# Nanobody substitutions at the interface with a bAvd family protein

The target was a bacterial diversity-generating retroelement protein of the bAvd family.

Target sequence: MSSKPNNKRVNSAKDLDVYRFAYDLAMAIFELSKRFPPEEKFALTTQIRRSSRSVCLNLREAWAKRRYQAHFVSKLTDSDGENSETDSSLDFAKDCGYTSAGEHQRWQPNAQTSGACLDKC

Starting nanobody (VHH), numbered sequentially along the chain: EVQLVESGGGLVQPGRSLTLSCAASGFTVSGYAMGWYRQAPGKQRELVAAIFKTFALYADSVKGRFTISRDNAKNSIYLQMNSLRPEDTALYYCARIGPNDDSDEYPYWGQGTQVTVSS

Computed backbone of the complex, before any changes:
């Protein structure tokens, strides 16, 4: 059984790029954070939504400016910083009881690149 | 002494797979943005894939077919190339793209490994 119509010939988690994972993470955080309590509205909720979206924005800018080596690396570094902020924010969400341990493990943004790390909802 | 040694190139039929390897010495690959560039005859060298920390980025022409990876224990990066097409024929270069600052250093290149996709 060959892969499906050409796009599906490489349909596995290892074929997803990190932008797609970062985008899906930002959308998952949007949905998860709807459940955060109102006292977090201008704290954890705002912070985690902003940082997770910024990963995507900085990755887009890095690629757009990839011919300028220093700008490329600078925007990748900015993405890494926002990714680390998102990771810490997810730890707080779990430890404060806003998300389950399973939701936390599913959406960890610092997972090593591998086929398994891209298996999301 | 910074060195990048590519291997794994060859002649393959369309639709087949190939894995390129790049062994680095003189620096730690995990500390840098690393990438694969390619240059077809008569064309400019283009960035095909890059890896930095947990981020992997790809040119649109290879998304879904190519996967860049890093093995920190072997101080190496790889390019898994699936569903190869004749237009993927090129000399493939491993590169250290550079540090986070605006230094005078250009990307540091390996010697390249030839990939030829032909029926």

All structures and binding effects below were computed rather than measured.

## CDR3 and CDR2 against the target helices

Step 1 combined Asn100Asp and Pro107Ile in the binder's CDR3, where Asn100 lay against target Thr77 and Pro107 against target Gln69. The pair was predicted to worsen binding, so the starting design remained the running best. The variant could not be placed reliably, leaving the cause unclear.

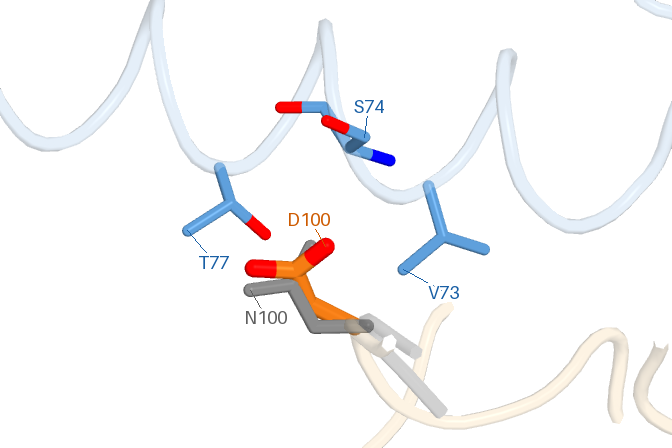
Asn100Asp is overlaid on the earlier pose, with the old side chain gray, the new one orange, and target Val73, Ser74 and Thr77 blue. Each close-up shows one of several predicted models, with close polar atoms joined by dashes; the text counts only contacts that most of the models share.

Step 2 made Lys53Arg in CDR2, where the lysine rested against target Asp80. Applied to this binder, the substitution was predicted to benefit binding, and it was kept. Arg53 preserved the contact and added a salt bridge to Asp80, plausibly because its broad guanidinium group pairs well with a carboxylate. The pose shifted, loosening binder Phe55 from target Asn83 and binder Asn100 from target Thr77.

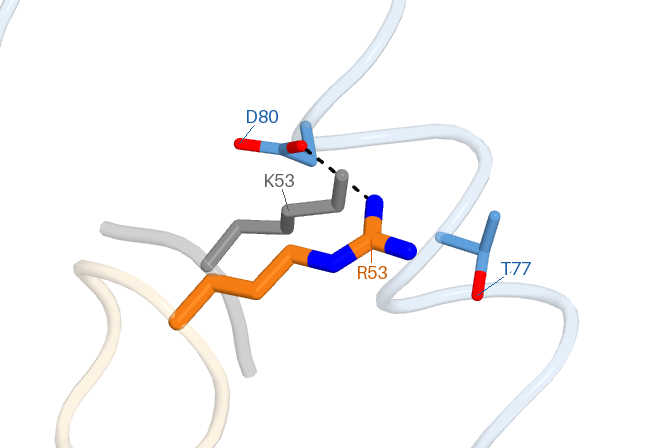
Lys53Arg is shown with target Thr77 and Asp80.

Step 3 introduced Leu57Thr at a CDR2 leucine seated against target Trp63 and Leu76. Under this variant, the modelled interaction was strongly disfavoured, and leucine stayed. No dependable pose emerged, but a shorter, more polar threonine would probably cover these hydrophobic residues poorly.

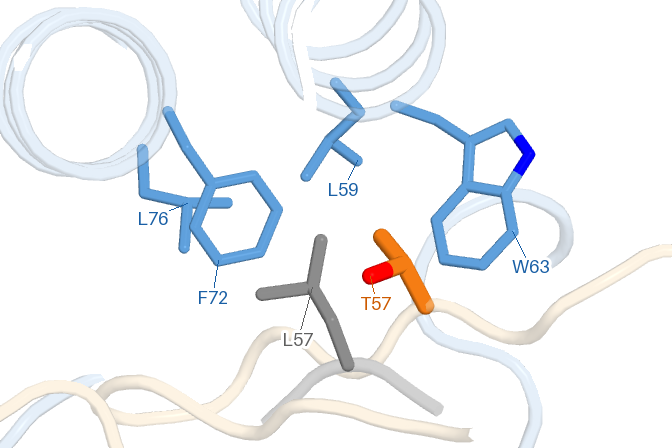
Leu57Thr is shown with target Leu59, Trp63, Phe72 and Leu76.

Step 4 paired Thr54Asn with Phe55Leu in CDR2. The threonine had contacted target Ser114, while the phenylalanine spanned target Val18, Leu59, Ser79, Asp80 and Thr113. Set against the running best, the variant was a much weaker predicted binder and was discarded. Its placement was uncertain. Losing the broad aromatic surface may have mattered, although neither substitution was tested alone.

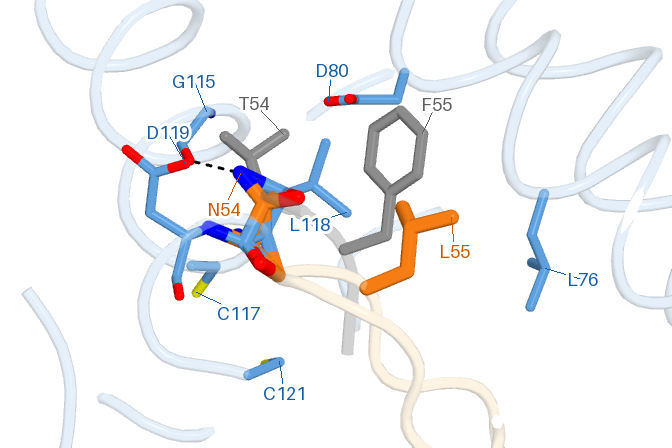
Phe55Leu and Thr54Asn appear with target residues including Leu76, Asp80 and Leu118.

Step 5 applied Asn100Asp and Pro107Ile to the design carrying Arg53. Here the asparagine only grazed target Gln69 and Ala70, and the proline still met Gln69. The pair greatly worsened computed binding and was dropped, with no trustworthy pose to explain why.

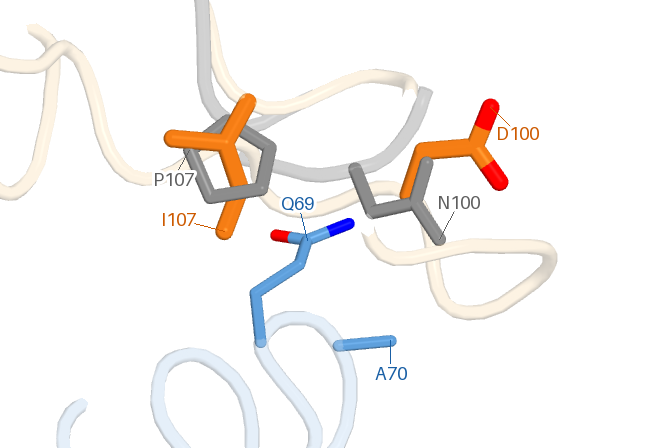
Asn100Asp and Pro107Ile are overlaid on the earlier pose beside target Gln69 and Ala70.

Step 6 combined Leu57Phe, at the contact with target Trp63 and Leu76, with Asn100Asp, near target Gln69 and Ala70. In this binder, the combination was predicted to be highly detrimental and was rejected. The binding geometry was unresolved. Phenylalanine may have fitted the leucine's site poorly, but the aspartate could also have contributed.

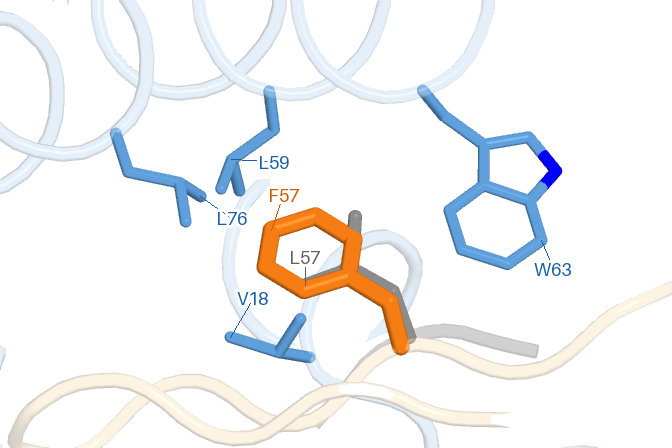
Leu57Phe is shown with target Val18, Leu59, Trp63 and Leu76.

## Loop contacts near target Ser114, Val73 and Gln69

Step 7 introduced Thr54Ile in CDR2 and Pro99Asp in CDR3. The threonine had leaned on target Ser114, and the proline had brushed target Val73. With these substitutions, the predicted interaction was favoured, and both were carried forward. Ile54 only skimmed target Asp80, Asn83, Ser114 and Gly115, Asp99 stayed marginally in contact with Val73, and binder Asn100 regained target Thr77. These modest changes did not clearly explain the gain or assign it to either substitution.

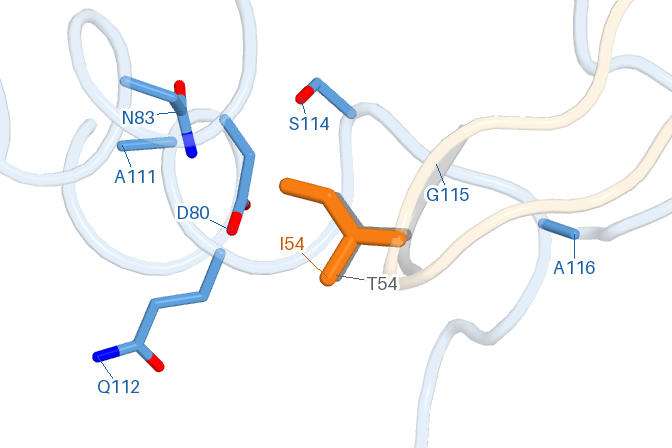
Thr54Ile appears with target residues including Asp80, Asn83, Ser114 and Gly115.

Step 8 joined Ala33Val in CDR1 to Pro107Thr in CDR3. The alanine had scarcely reached target Val73, and the proline lay against target Gln69. Compared with the running best, the variant was a stronger predicted binder and replaced it.

Val33 nestled against target Phe72, Val73 and Leu76, while Thr107 kept the Gln69 contact and added a hydrogen bond. Fuller hydrophobic packing, the new polar bond or both could have helped. Elsewhere, binder Phe52 exchanged target Val73 for Asp80, binder Ile54 gained target Asn110, and binder Phe55 gained target Leu76, while binder Asn100 lost target Thr77.

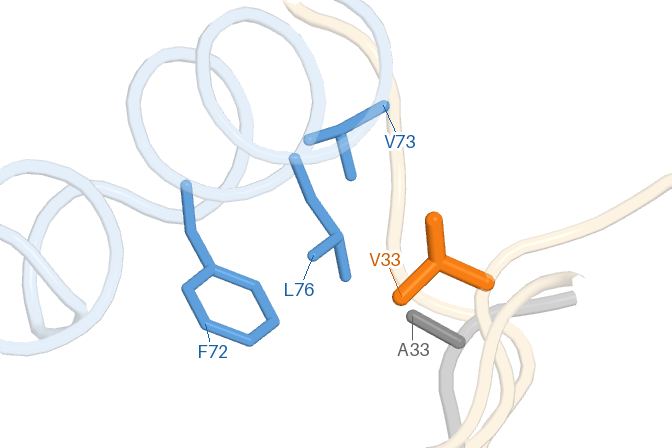
Ala33Val is shown with target Phe72, Val73 and Leu76.

Step 9 made Asn100Gln and Thr107Asn, replacing a faint contact with target Ala70 and a hydrogen-bonding partner of target Gln69. The pair worsened predicted binding and was not kept. In a shifted pose, Gln100 found no lasting partner and Asn107 touched Gln69 without the bond. Binder Tyr37 also lost its hydrogen bond to Gln69, suggesting a cost from poorer polar pairing. Binder Ile54 and Phe55 came away from target Asn110 and Leu76, respectively.

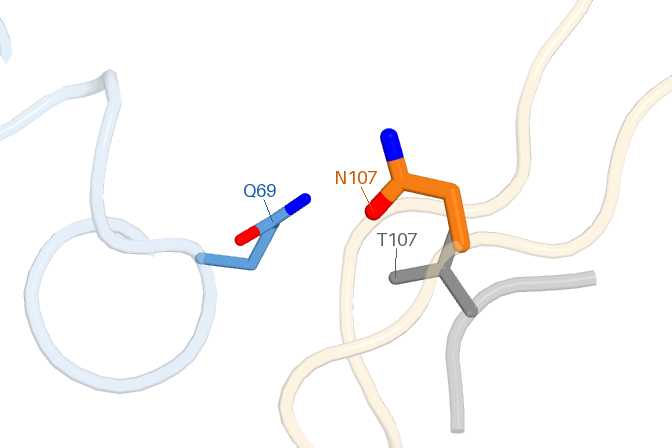
Thr107Asn is shown with target Gln69.

## The CDR2 edge near target Asn110

Step 10 combined Phe52Ala and Ile54Phe. The original phenylalanine had covered target Leu76, Thr77 and Asp80, and the isoleucine met target Asn110. Applied together, the substitutions were predicted to be very harmful to binding and were discarded. No reliable pose was obtained, so a cavity at binder position 52 and crowding at 54 remained only possibilities.

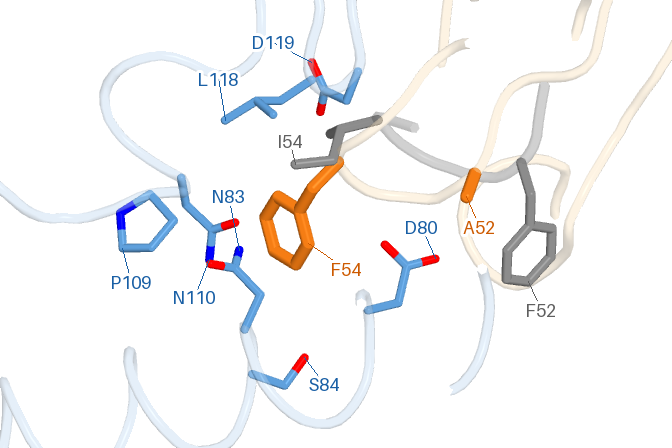
Ile54Phe and Phe52Ala appear with target residues including Asp80, Asn83 and Asn110.

Step 11 made the single reversion Ile54Thr at the contact with target Asn110. Under this variant, the computed interaction was disfavoured, and isoleucine was retained. Thr54 met target Thr113 instead, and as the pose moved, binder Leu57 lost target Leu59 while binder Lys63 gained target Leu16. This isolated an advantage of isoleucine over threonine in this background, perhaps through better seating of CDR2.

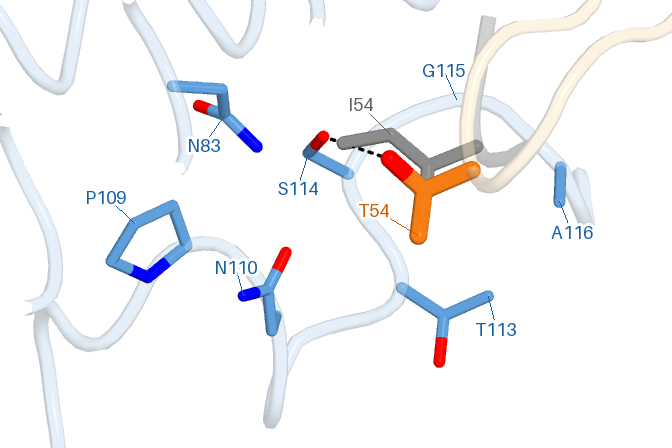
Ile54Thr appears with target residues including Asn110, Thr113 and Ser114.

Step 12 paired Val33Ile with Ile54Asn, altering the contacts with target Phe72, Val73 and Leu76 and with target Asn110, respectively. Relative to the running best, the variant was a far weaker modelled binder and was rejected. It could not be positioned with confidence. Extra bulk at binder position 33 or added polarity at 54 might have been responsible.

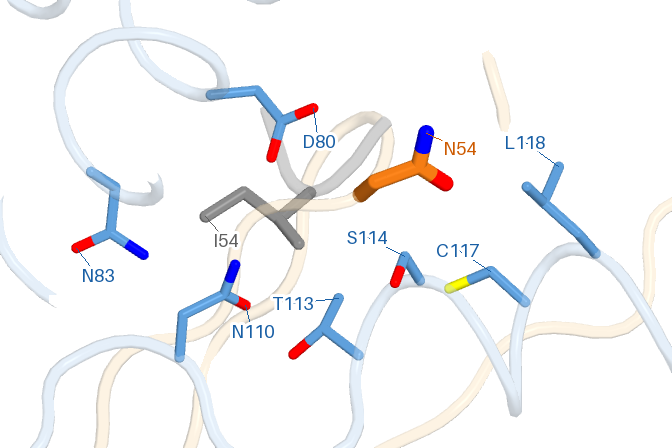
Ile54Asn appears with target residues including Asn83, Asn110 and Thr113.

## CDR3 near target Gln69 and the CDR2 core

Step 13 introduced Asn100Asp and Thr107Val, where the asparagine had grazed target Ala70 and the threonine hydrogen-bonded to target Gln69. The pair reduced predicted binding and was dropped. Asp100 had no persistent contact, and Val107 met Gln69 without bonding. The pose shifted, costing binder Tyr37 its Gln69 bond and binder Phe55 its contact with target Leu76. Because valine resembles threonine in shape, the missing hydroxyl was a plausible cause, although it was not isolated.

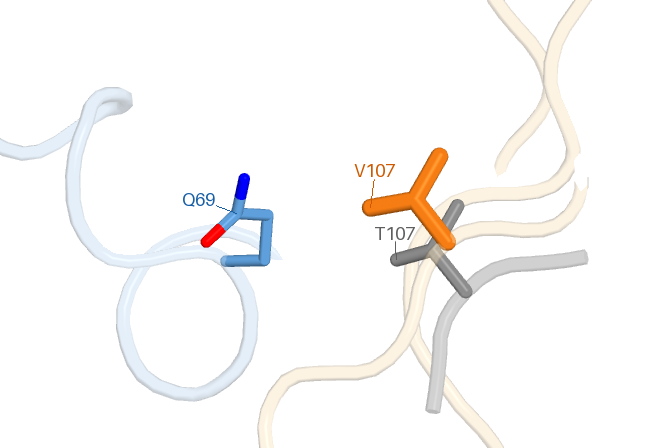
Thr107Val is shown with target Gln69.

Step 14 combined Arg53Tyr and Gly98Tyr. The arginine had formed the salt bridge with target Asp80, and the glycine lay at the fringe of target Gln69, Ala70 and Val73. In this binder, the pair was predicted to be strongly detrimental and was not adopted. Tyr53 still touched Asp80, Tyr98 rested on Ala70, and binder Ile54 lost target Asn110. Losing the charge pairing probably contributed, though replacing glycine may also have strained CDR3.

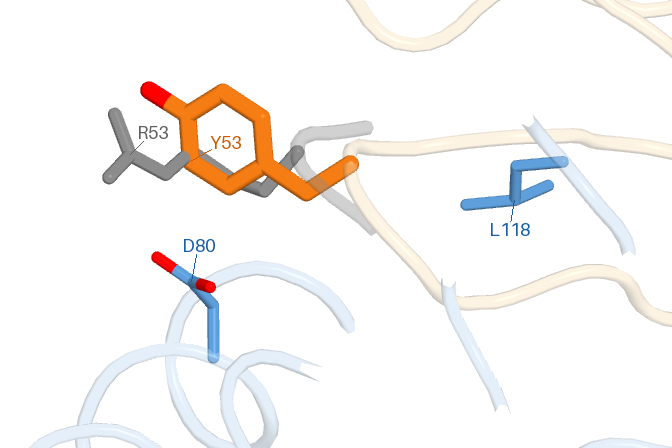
Arg53Tyr is shown with target Asp80 and Leu118.

Step 15 made Tyr58Phe and Gly98Glu. The tyrosine had lightly contacted target Trp63, as had the glycine target Gln69, Ala70 and Val73. With this variant, the predicted interaction was disfavoured, and the running best stood. Phe58 brushed target Leu16 and Trp63, and Glu98 remained peripheral. Binder Tyr37 lost its Gln69 bond and binder Phe55 lost target Leu76, suggesting an indirect effect.

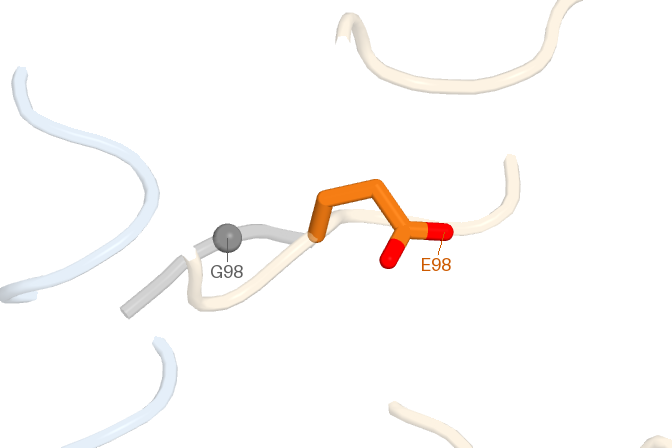
Gly98Glu is shown with no target residue near enough to be drawn.

Step 16 paired Ala56Leu with Leu57Ile. The alanine had just reached target Val18, while the leucine sat against target Leu59, Trp63 and Leu76. Set against the running best, the variant was a much weaker predicted binder and was discarded. Leu56 gained no contacts, and in the altered pose Ile57 met Trp63 and target Phe72 but neither Leu59 nor Leu76. Together with steps 3 and 6, this suggested that the site preferred leucine's particular shape.

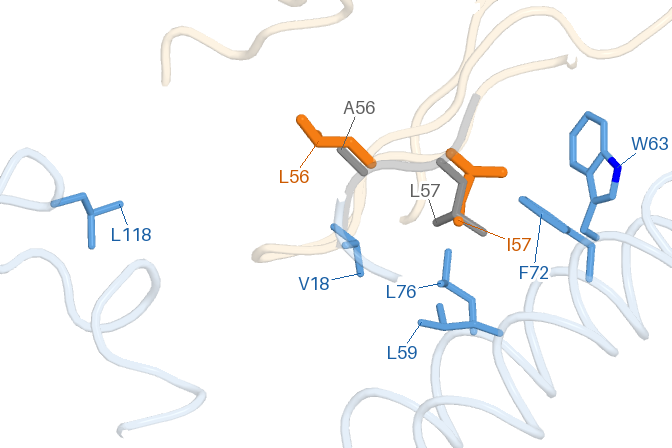
Leu57Ile and Ala56Leu appear with target residues including Val18, Leu59, Trp63, Phe72 and Leu76.

Step 17 introduced Ala56Met and Asn100Met at glancing contacts with target Val18 and Ala70, respectively. The pair worsened computed binding and was rejected. Met56 still only grazed Val18, whereas Met100 reached target Thr77. As the pose shifted, binder Ile97 traded packing against target Gln69 for a backbone hydrogen bond, binder Tyr37 lost its Gln69 bond, and binder Phe55 lost target Leu76. The losses apparently outweighed the gains.

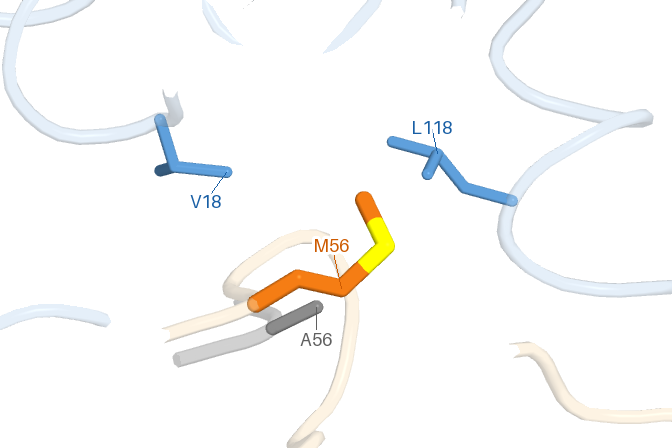
Ala56Met is shown with target Val18 and Leu118.

## The interface as a whole

The best design came from step 8 and carried Ala33Val, Lys53Arg, Thr54Ile, Pro99Asp and Pro107Thr. It was predicted to bind far better than the starting nanobody, with moderate confidence in the modelled interface.

Final sequence: EVQLVESGGGLVQPGRSLTLSCAASGFTVSGYVMGWYRQAPGKQRELVAAIFRIFALYADSVKGRFTISRDNAKNSIYLQMNSLRPEDTALYYCARIGDNDDSDEYTYWGQGTQVTVSS

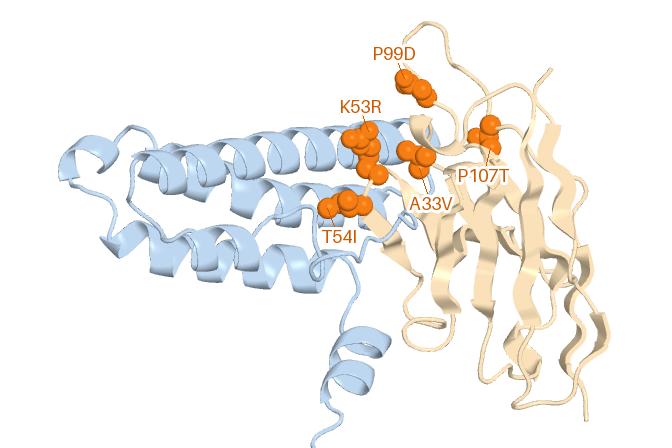
The final complex is shown with the target pale blue, the binder pale orange, and side chains that differ from the start as orange spheres.

The predictions favoured a closely fitted hydrophobic surface over target Leu59, Trp63, Phe72, Val73 and Leu76. The binder supplied it through aromatic Phe52 and Phe55, aliphatic Leu57 and compact Val33, supported by Leu47, Ala50, Ala59 and Ile97. Around this core, they favoured binder Arg53 paired with target Asp80, nonpolar Ile54 beside target Asn110, and hydroxyl-bearing Thr107 and Tyr37 bonded to target Gln69. Binder Lys63 added a salt bridge to target Asp17. Only the preferences at binder positions 53, 54 and 57 rested on single substitutions.

The predictions disfavoured variants that reshaped binder Leu57, removed the ring at position 52 or 55, or gave up the salt bridge to target Asp80 or the side-chain hydrogen bonds to target Gln69. No variant with larger or acidic side chains at the peripheral binder positions 56, 98 and 100 improved predicted binding, although each carried a second substitution.